Interviewer: Which surface of the target does this nanobody cover?

Designer: A patch of helices, strands and a loop on a GrpB-like predicted nucleotidyltransferase (UPF0157 family) from Alphaproteobacteria. It mixes acidic side chains with histidines, arginines and hydrophobic residues.

Interviewer: The target sequence is: MPVRIVPHDPRWTEAFASEACALRRALGPTASGIHHIGSTAIPGIRAKPIIDILIETPALDELASRTSGMRALGYEAMGAFGIPGRLYYRKETPDGVRTHHVHAFAQGSEHARRHLAFRDYLIAHPEIARTYSDLKVALTQGGTTNADAYIDGKDPFIQRTEREALAWWLASRR

The starting nanobody, numbered sequentially rather than by an antibody scheme, is: QVQLVESGGGLVQPGRSLRLSCAASGYISLSSLMAWYRQAPGKQRELVASIRYAGGLKYADSVKGRFTISRDNGKNTVYLQMNSLKPEDTAVYYCNVNRRSYWGQGTQVTVSS

Modelled complex:
């Protein structure tokens, strides 16, 4: 399917907050951390209009036992979907437009650190965030770029920037 | 630069299972495409399975239901669990990251009685 990116929408923060509230109610204490991640969490950059959510849990088994609550919120439960130690959920409109991704991991996991580091690094470095946004525009000009080509085109930037972000993030916490 | 090393191949009887591993030396982003390809003698290299972090899993029709791809980002490793192996699965299996960039040296899988 063609990749669609849009300008940053400040309403994404409220969309996340509303969804996080609903997730907290459905999952209870097993959702020990709920974080807005991905490009919609970074002001000033273009993004696919999908709210990416990271959930940390002390007990993946107990979070999994609450899948009926996730389904009541409109999520499809995908299990690990190829990433051991993950519970993955996704939500679409009735027309099949993806709106939310939820990734749940055990608290303190490497996945949580990598997601948060990437987000925080780009927030702290607007010039790098602008470079990322411009790259996305360049990759989607012409309107026919599929998801594989888009992700492949971003890969060199992402490889370098994730590594830099994690190092920066760890150094700032030490 | 990323270097990829496959392991886990071998000779097995039909109906048995093998688990292939591909360890990466170097940083692999969460969003990178990771894949397994195979090449049988006299045939072109073909995609067996691929995985994207949020974009899903893809499988060749000939392996759907029997093979499972997974990745452990903490160990920088991608796996291929191969169940119910058939002689037609005999090939050299290659690990790949980002279709154009990084390939392993391959590991031989032979399914024969």

How much is experimental?

Designer: Nothing is measured: the structures and binding effects are all computed, and are presumably reasonable estimates.

Interviewer: Round one mutates the binder: S to E at position 29, L to A at 33, and R to E at 52. What happens?

Designer: S29 touches the target's I158, Q159 and E162, L33 has no steady partner, and R52 forms salt bridges with target D148 and D152. Predicted binding is far weaker, with no reliable pose. Charge repulsion is plausible, though no mutation is isolated. The starting design remains the template, meaning the best so far, on which each round builds.

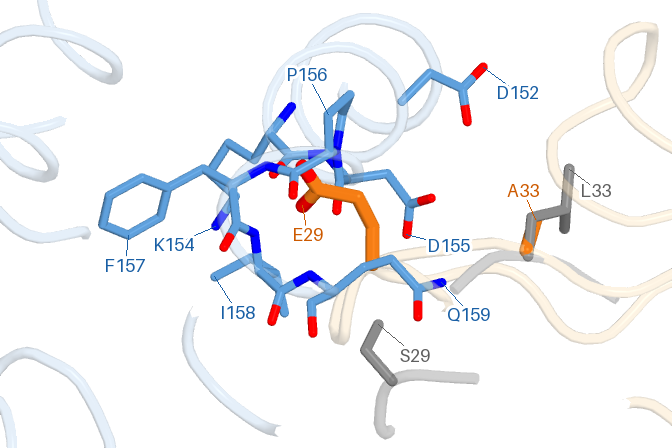
S to E at 29 and L to A at 33 are overlaid on the earlier pose near target D155, I158 and Q159, with old side chains gray, new ones orange and target residues blue. These views use one predicted model apiece and draw its polar contacts as dashes; the description keeps to bonds found in a majority of the models.

Interviewer: What about L to R at position 57?

Designer: L57, in CDR2, rests against the target's F81. The variant scores far below the template. Its placement is uncertain, perhaps because a charged group suits that aromatic contact poorly.

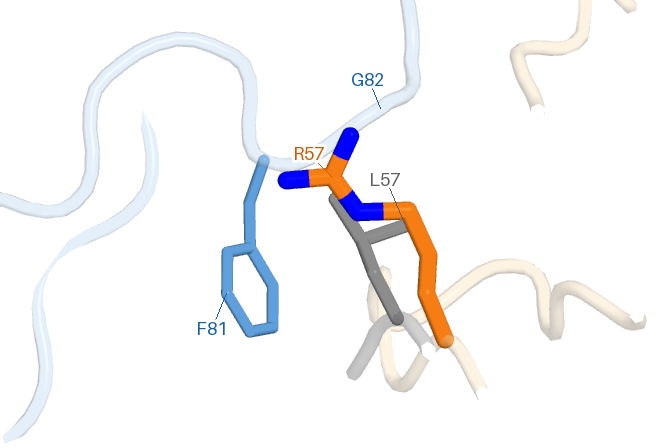
L to R at 57, near target F81 and G82.

Interviewer: And G to N at position 56?

Designer: G56 grazes the same F81. Predicted binding is essentially unchanged, and the template stays. Asparagine also only brushes the ring, apparently adding little.

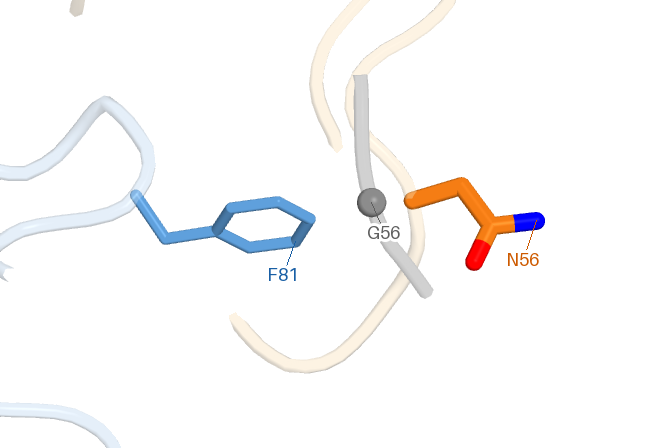
G to N at 56, beside target F81.

Interviewer: Y to R at position 53?

Designer: This CDR2 tyrosine nestles among the target's I83, H103, F105, H111 and H115, hydrogen bonding to H115 and, through backbone, R86. Predicted binding is greatly reduced. No dependable pose emerges; arginine probably cannot replace the ring's packing.

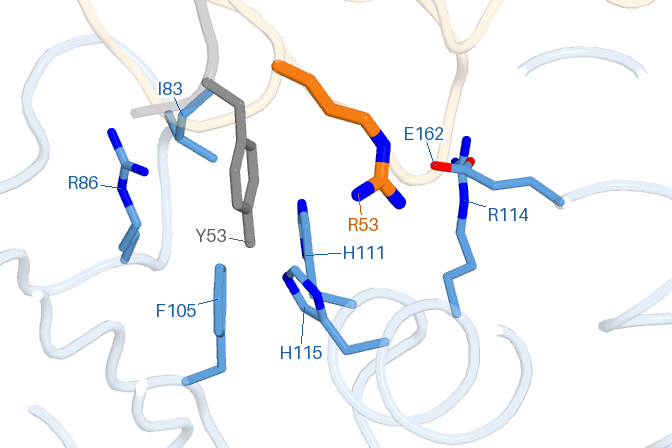
Y to R at 53, overlaid on the earlier pose near target I83, F105 and H115.

Interviewer: Suppose we combine Y to W at position 27, L to D at 30, and N to H at 98?

Designer: In CDR1, Y27 touches target R114, E162 and R163, and L30 lies against R114 and H115. N98, in CDR3, hydrogen bonds to target D155. The combination is far inferior by the score and has no trustworthy placement. Burying aspartate may be costly, but any of the three could contribute.

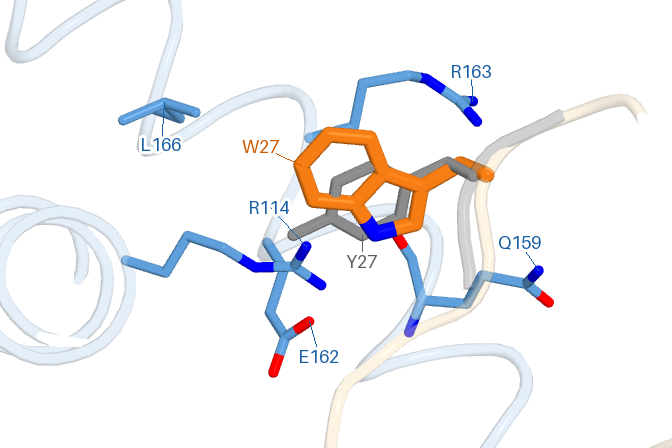
Y to W at 27, near target R114, E162 and R163.

Interviewer: How does S to F at position 31 fare?

Designer: S31, in CDR1, scarcely reaches the target's I151, I158 and E162. Predicted binding is improved, and this becomes the template. Phenylalanine packs against target H115, I158 and E162, probably filling space that serine leaves empty. The binder's S29 gains a hydrogen bond to E162, while its Y53 loses contact with target H111.

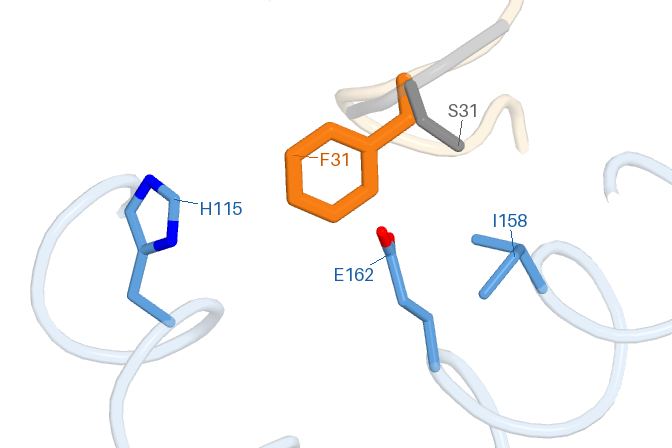
S to F at 31, near target H115, I158 and E162.

Interviewer: R to N at position 99?

Designer: R99, in CDR3, forms a salt bridge with target D152. The variant scores about level with the template and is not kept. Asparagine finds no steady partner, suggesting the bridge contributes little.

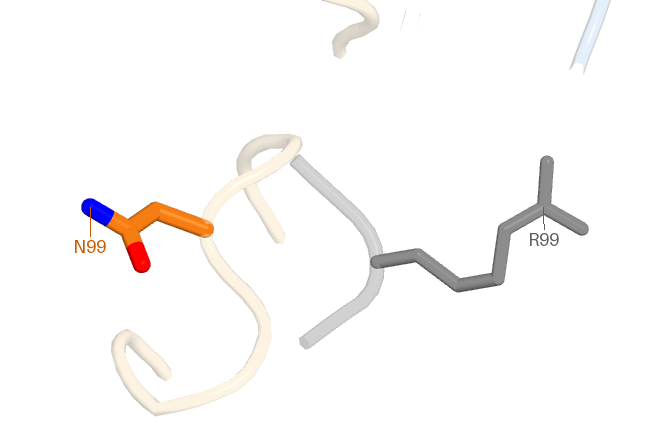
R to N at 99, with the old binder overlaid on the new pose and no target residue close enough to draw.

Interviewer: F to G at position 31?

Designer: That removes the ring lying against target H115, I158 and E162. Predicted binding is weaker. Glycine only skims the target, and the binder's S29 loses its bond to E162. Lost packing is the likely cause, although binder R99 gains contact with target D148.

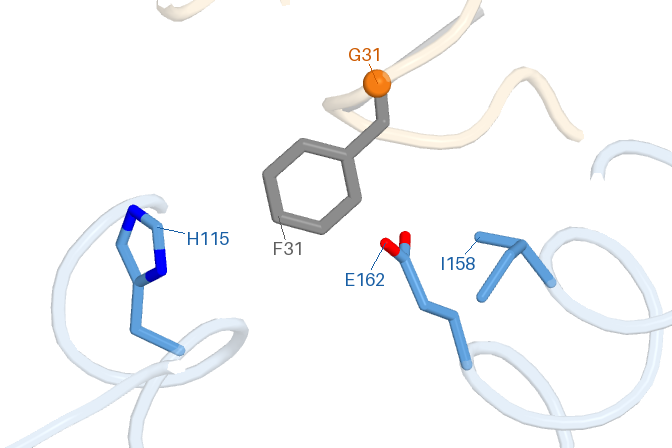
F to G at 31, near target H115, I158 and E162.

Interviewer: What of Y to F at position 27, S to D at 29, and Y to V at 53?

Designer: All three original residues make hydrogen bonds with the target: Y27 to R114 and E162, S29 to Q159 and E162, and Y53 to R86 and H115. This round scores far below the template, without a credible pose. Losing three hydroxyls and a ring may explain it, but their shares are unknown.

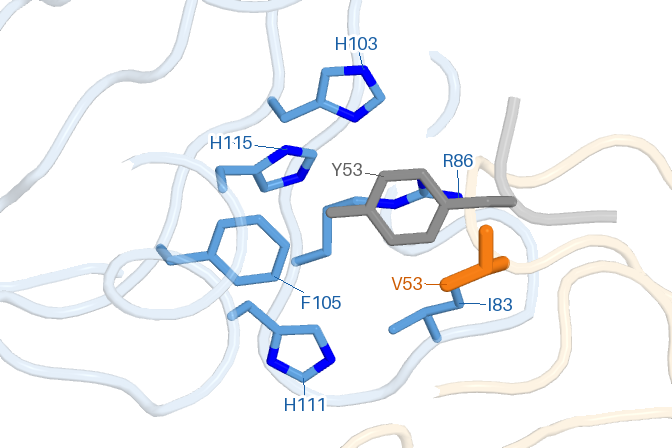
Y to V at 53, overlaid on the earlier pose near target I83, H103 and H115.

Interviewer: And Y to L at position 27 alone?

Designer: Besides making those bonds, Y27 lies against target R114, E162 and R163. Predicted binding is sharply reduced. Leucine holds no steady contact, and binder S29 loses its backbone bond to target Q159. This charged patch seems to need more than a hydrophobic side chain.

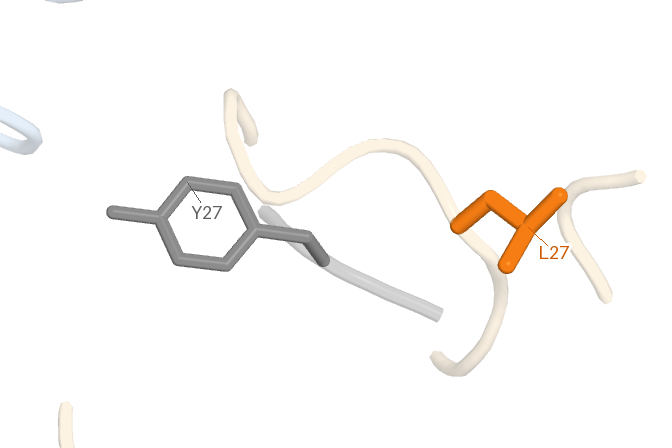
Y to L at 27, with the old binder overlaid on the new pose and no target residue close enough to draw.

Interviewer: Take Y to E at position 27, I to Q at 51, and Y to S at 53.

Designer: The tyrosines sit against target R114 and H115 respectively, and I51 touches G82 in the target's loop. By the score, the result is far inferior. It cannot be placed reliably, plausibly because both rings are gone.

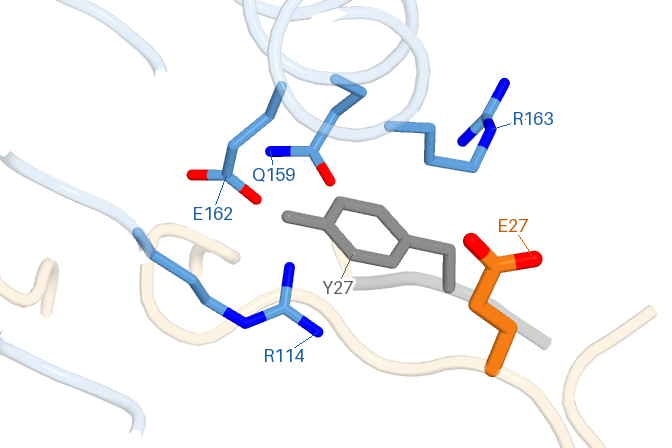
Y to E at 27, near target R114, E162 and R163.

Interviewer: F to V at position 31?

Designer: Phenylalanine spans target H115, I158 and E162. Valine scores below it. Only the I158 contact survives, and binder S29 loses its bonds to target Q159 and E162, so size probably matters alongside hydrophobicity.

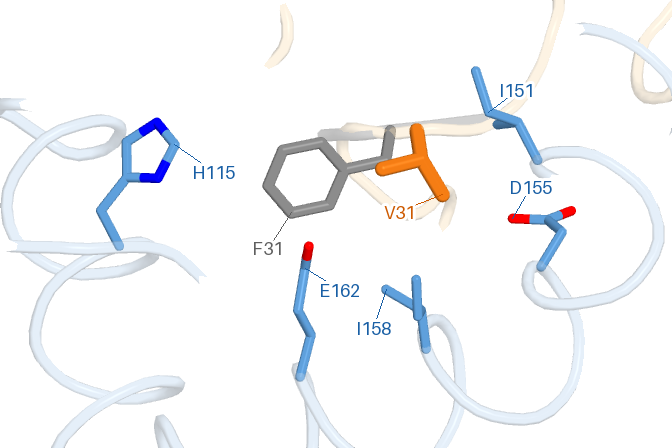
F to V at 31, near target H115, I158 and E162.

Interviewer: How about L to H at position 30, S to K at 32, and Y to D at 53?

Designer: L30 and Y53 both touch target H115, while S32 hydrogen bonds to target D155 and Q159. Predicted binding is much weaker. With no convincing pose, I can only suspect that polar and charged replacements disrupt the packing.

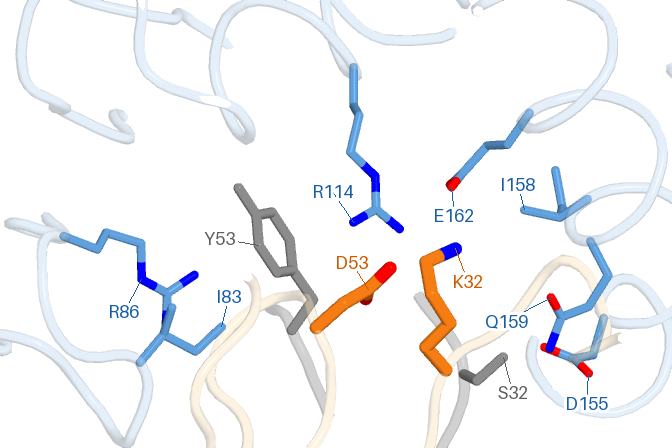
Y to D at 53 and S to K at 32, overlaid on the earlier pose near target R86, D155 and Q159.

Interviewer: S to H at position 29?

Designer: Serine bonds to the target's Q159 and E162. Histidine scores far below the template. It merely brushes target P156, Q159 and R160, and binder Y27 loses its hold on R114. The larger side chain probably unseats this stretch of CDR1.

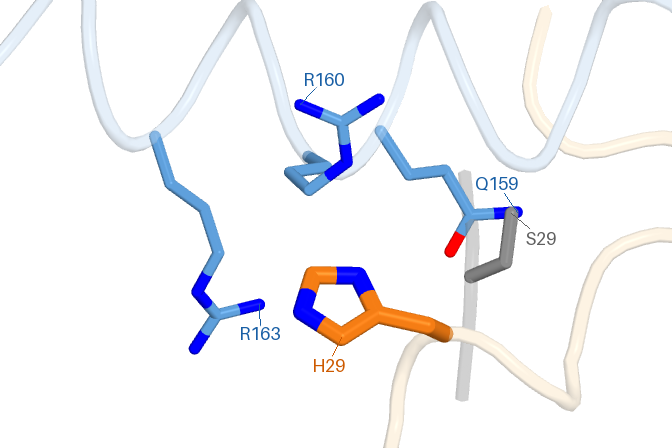
S to H at 29, with the old binder overlaid on the new pose near target Q159, R160 and R163.

Interviewer: Then I to F at position 28, S to N at 29, and A to V at 54?

Designer: The originals make backbone hydrogen bonds to target R114, Q159 and Y88, respectively. Predicted binding is greatly reduced. F28 keeps its bond, N29 bonds to target D155 instead, and V54 trades its bond for contact with target H101. Added bulk may shift both loops, though no single mutation can be blamed.

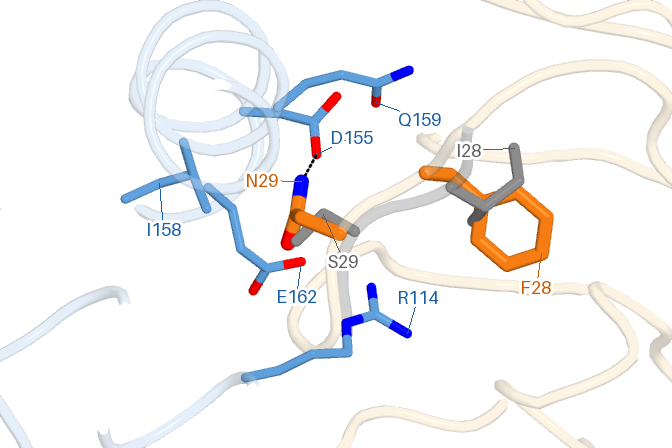
S to N at 29 and I to F at 28, near target R114, D155 and Q159.

Interviewer: L to M at position 30?

Designer: Leucine lies against target R114 and H115, with a backbone bond to E162. Methionine is superior by the score and enters the template. It keeps those contacts and reaches target H111, perhaps because its flexible, unbranched chain fits more closely. Binder S32 and N98 lose their hydrogen bonds to target D155.

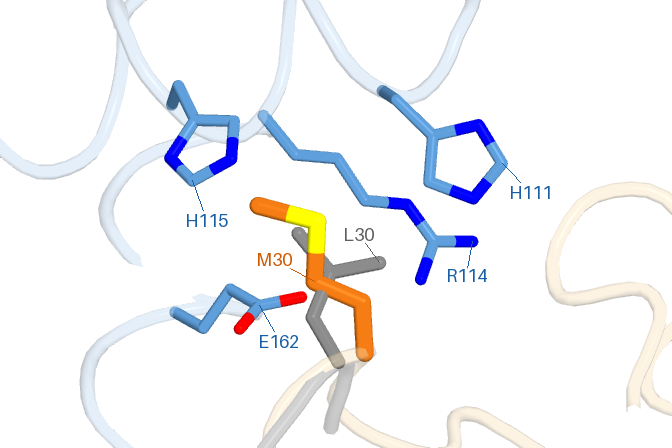
L to M at 30, near target H111, R114 and H115.

Interviewer: What follows from G to L at position 55, G to N at 56, and N to G at 98?

Designer: G55 has no steady partner, G56 grazes target F81, and N98 touches target D155. Predicted binding is stronger, so all three carry forward. L55 packs against target A147, D148 and I151, N56 hydrogen bonds to D148, and G98 hardly reaches D155, to which binder S32 bonds again. The added CDR2 contacts may explain the gain, but the mutation at 56 alone is neutral in the starting design, so credit stays with the group.

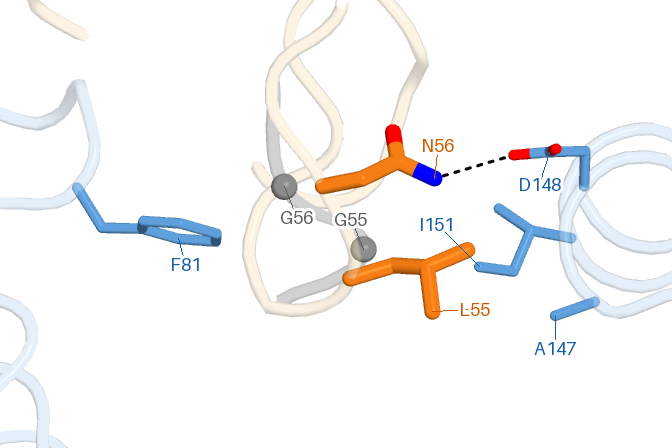
G to L at 55 and G to N at 56, near target F81, A147, D148 and I151.

Interviewer: A to P at position 54?

Designer: Alanine touches target Y88 and makes a backbone bond with it. Proline scores below the template. It contacts target R86 and H103 instead, and binder R52 loses its salt bridge to target D148. Proline's rigid ring and missing amide hydrogen may reshape CDR2.

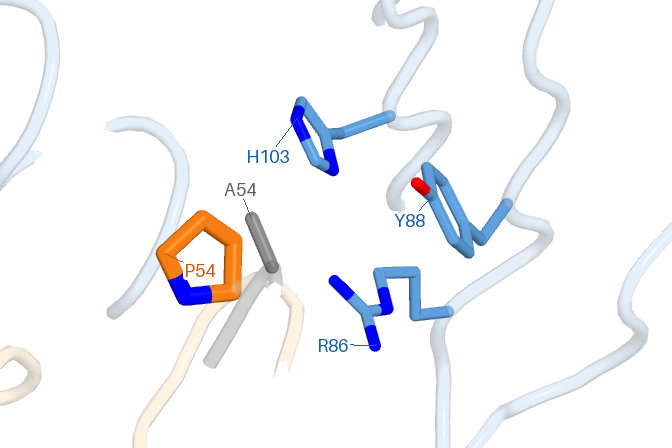
A to P at 54, near target R86, Y88 and H103.

Interviewer: Which design is best overall?

Designer: The one carrying M30, F31, L55, N56 and G98. It scores far above the start, with a confidently predicted interface.

Its sequence is: QVQLVESGGGLVQPGRSLRLSCAASGYISMFSLMAWYRQAPGKQRELVASIRYALNLKYADSVKGRFTISRDNGKNTVYLQMNSLKPEDTAVYYCNVGRRSYWGQGTQVTVSS

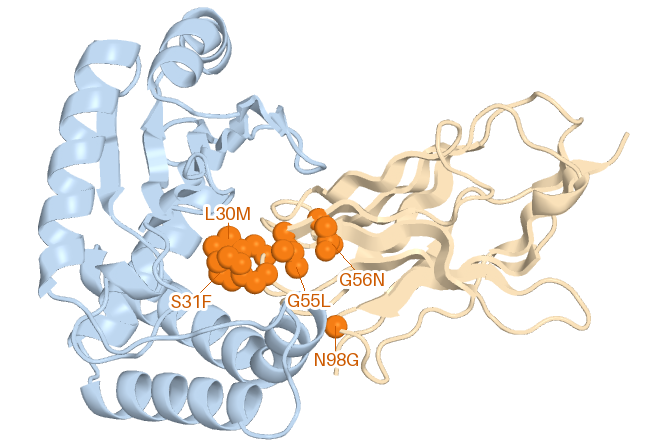
The whole final complex, with the target pale blue, the binder pale orange and side chains that differ from the start as orange spheres.

Interviewer: So what does this target want from a binder?

Designer: The predictions favor an interface carried by CDR1 and CDR2. In CDR1, that means tyrosine at 27 against target R114 and E162, a small serine at 29, methionine at 30, and a large hydrophobic ring at 31 against target H115 and I158.

In CDR2, they favor tyrosine at 53 among the target's histidines, alanine at 54, and leucine at 57 against target F81. Binder L55 and N56, favored together with G98, join R52 around target D148, whereas the salt bridge from binder position 99 seems dispensable.

They argue against arginine at 53 or 57, leucine at 27, bulk at 29, small residues at 31 and proline at 54. Acidic replacements facing the target's acidic helix also look risky, though that evidence comes only from combined mutations.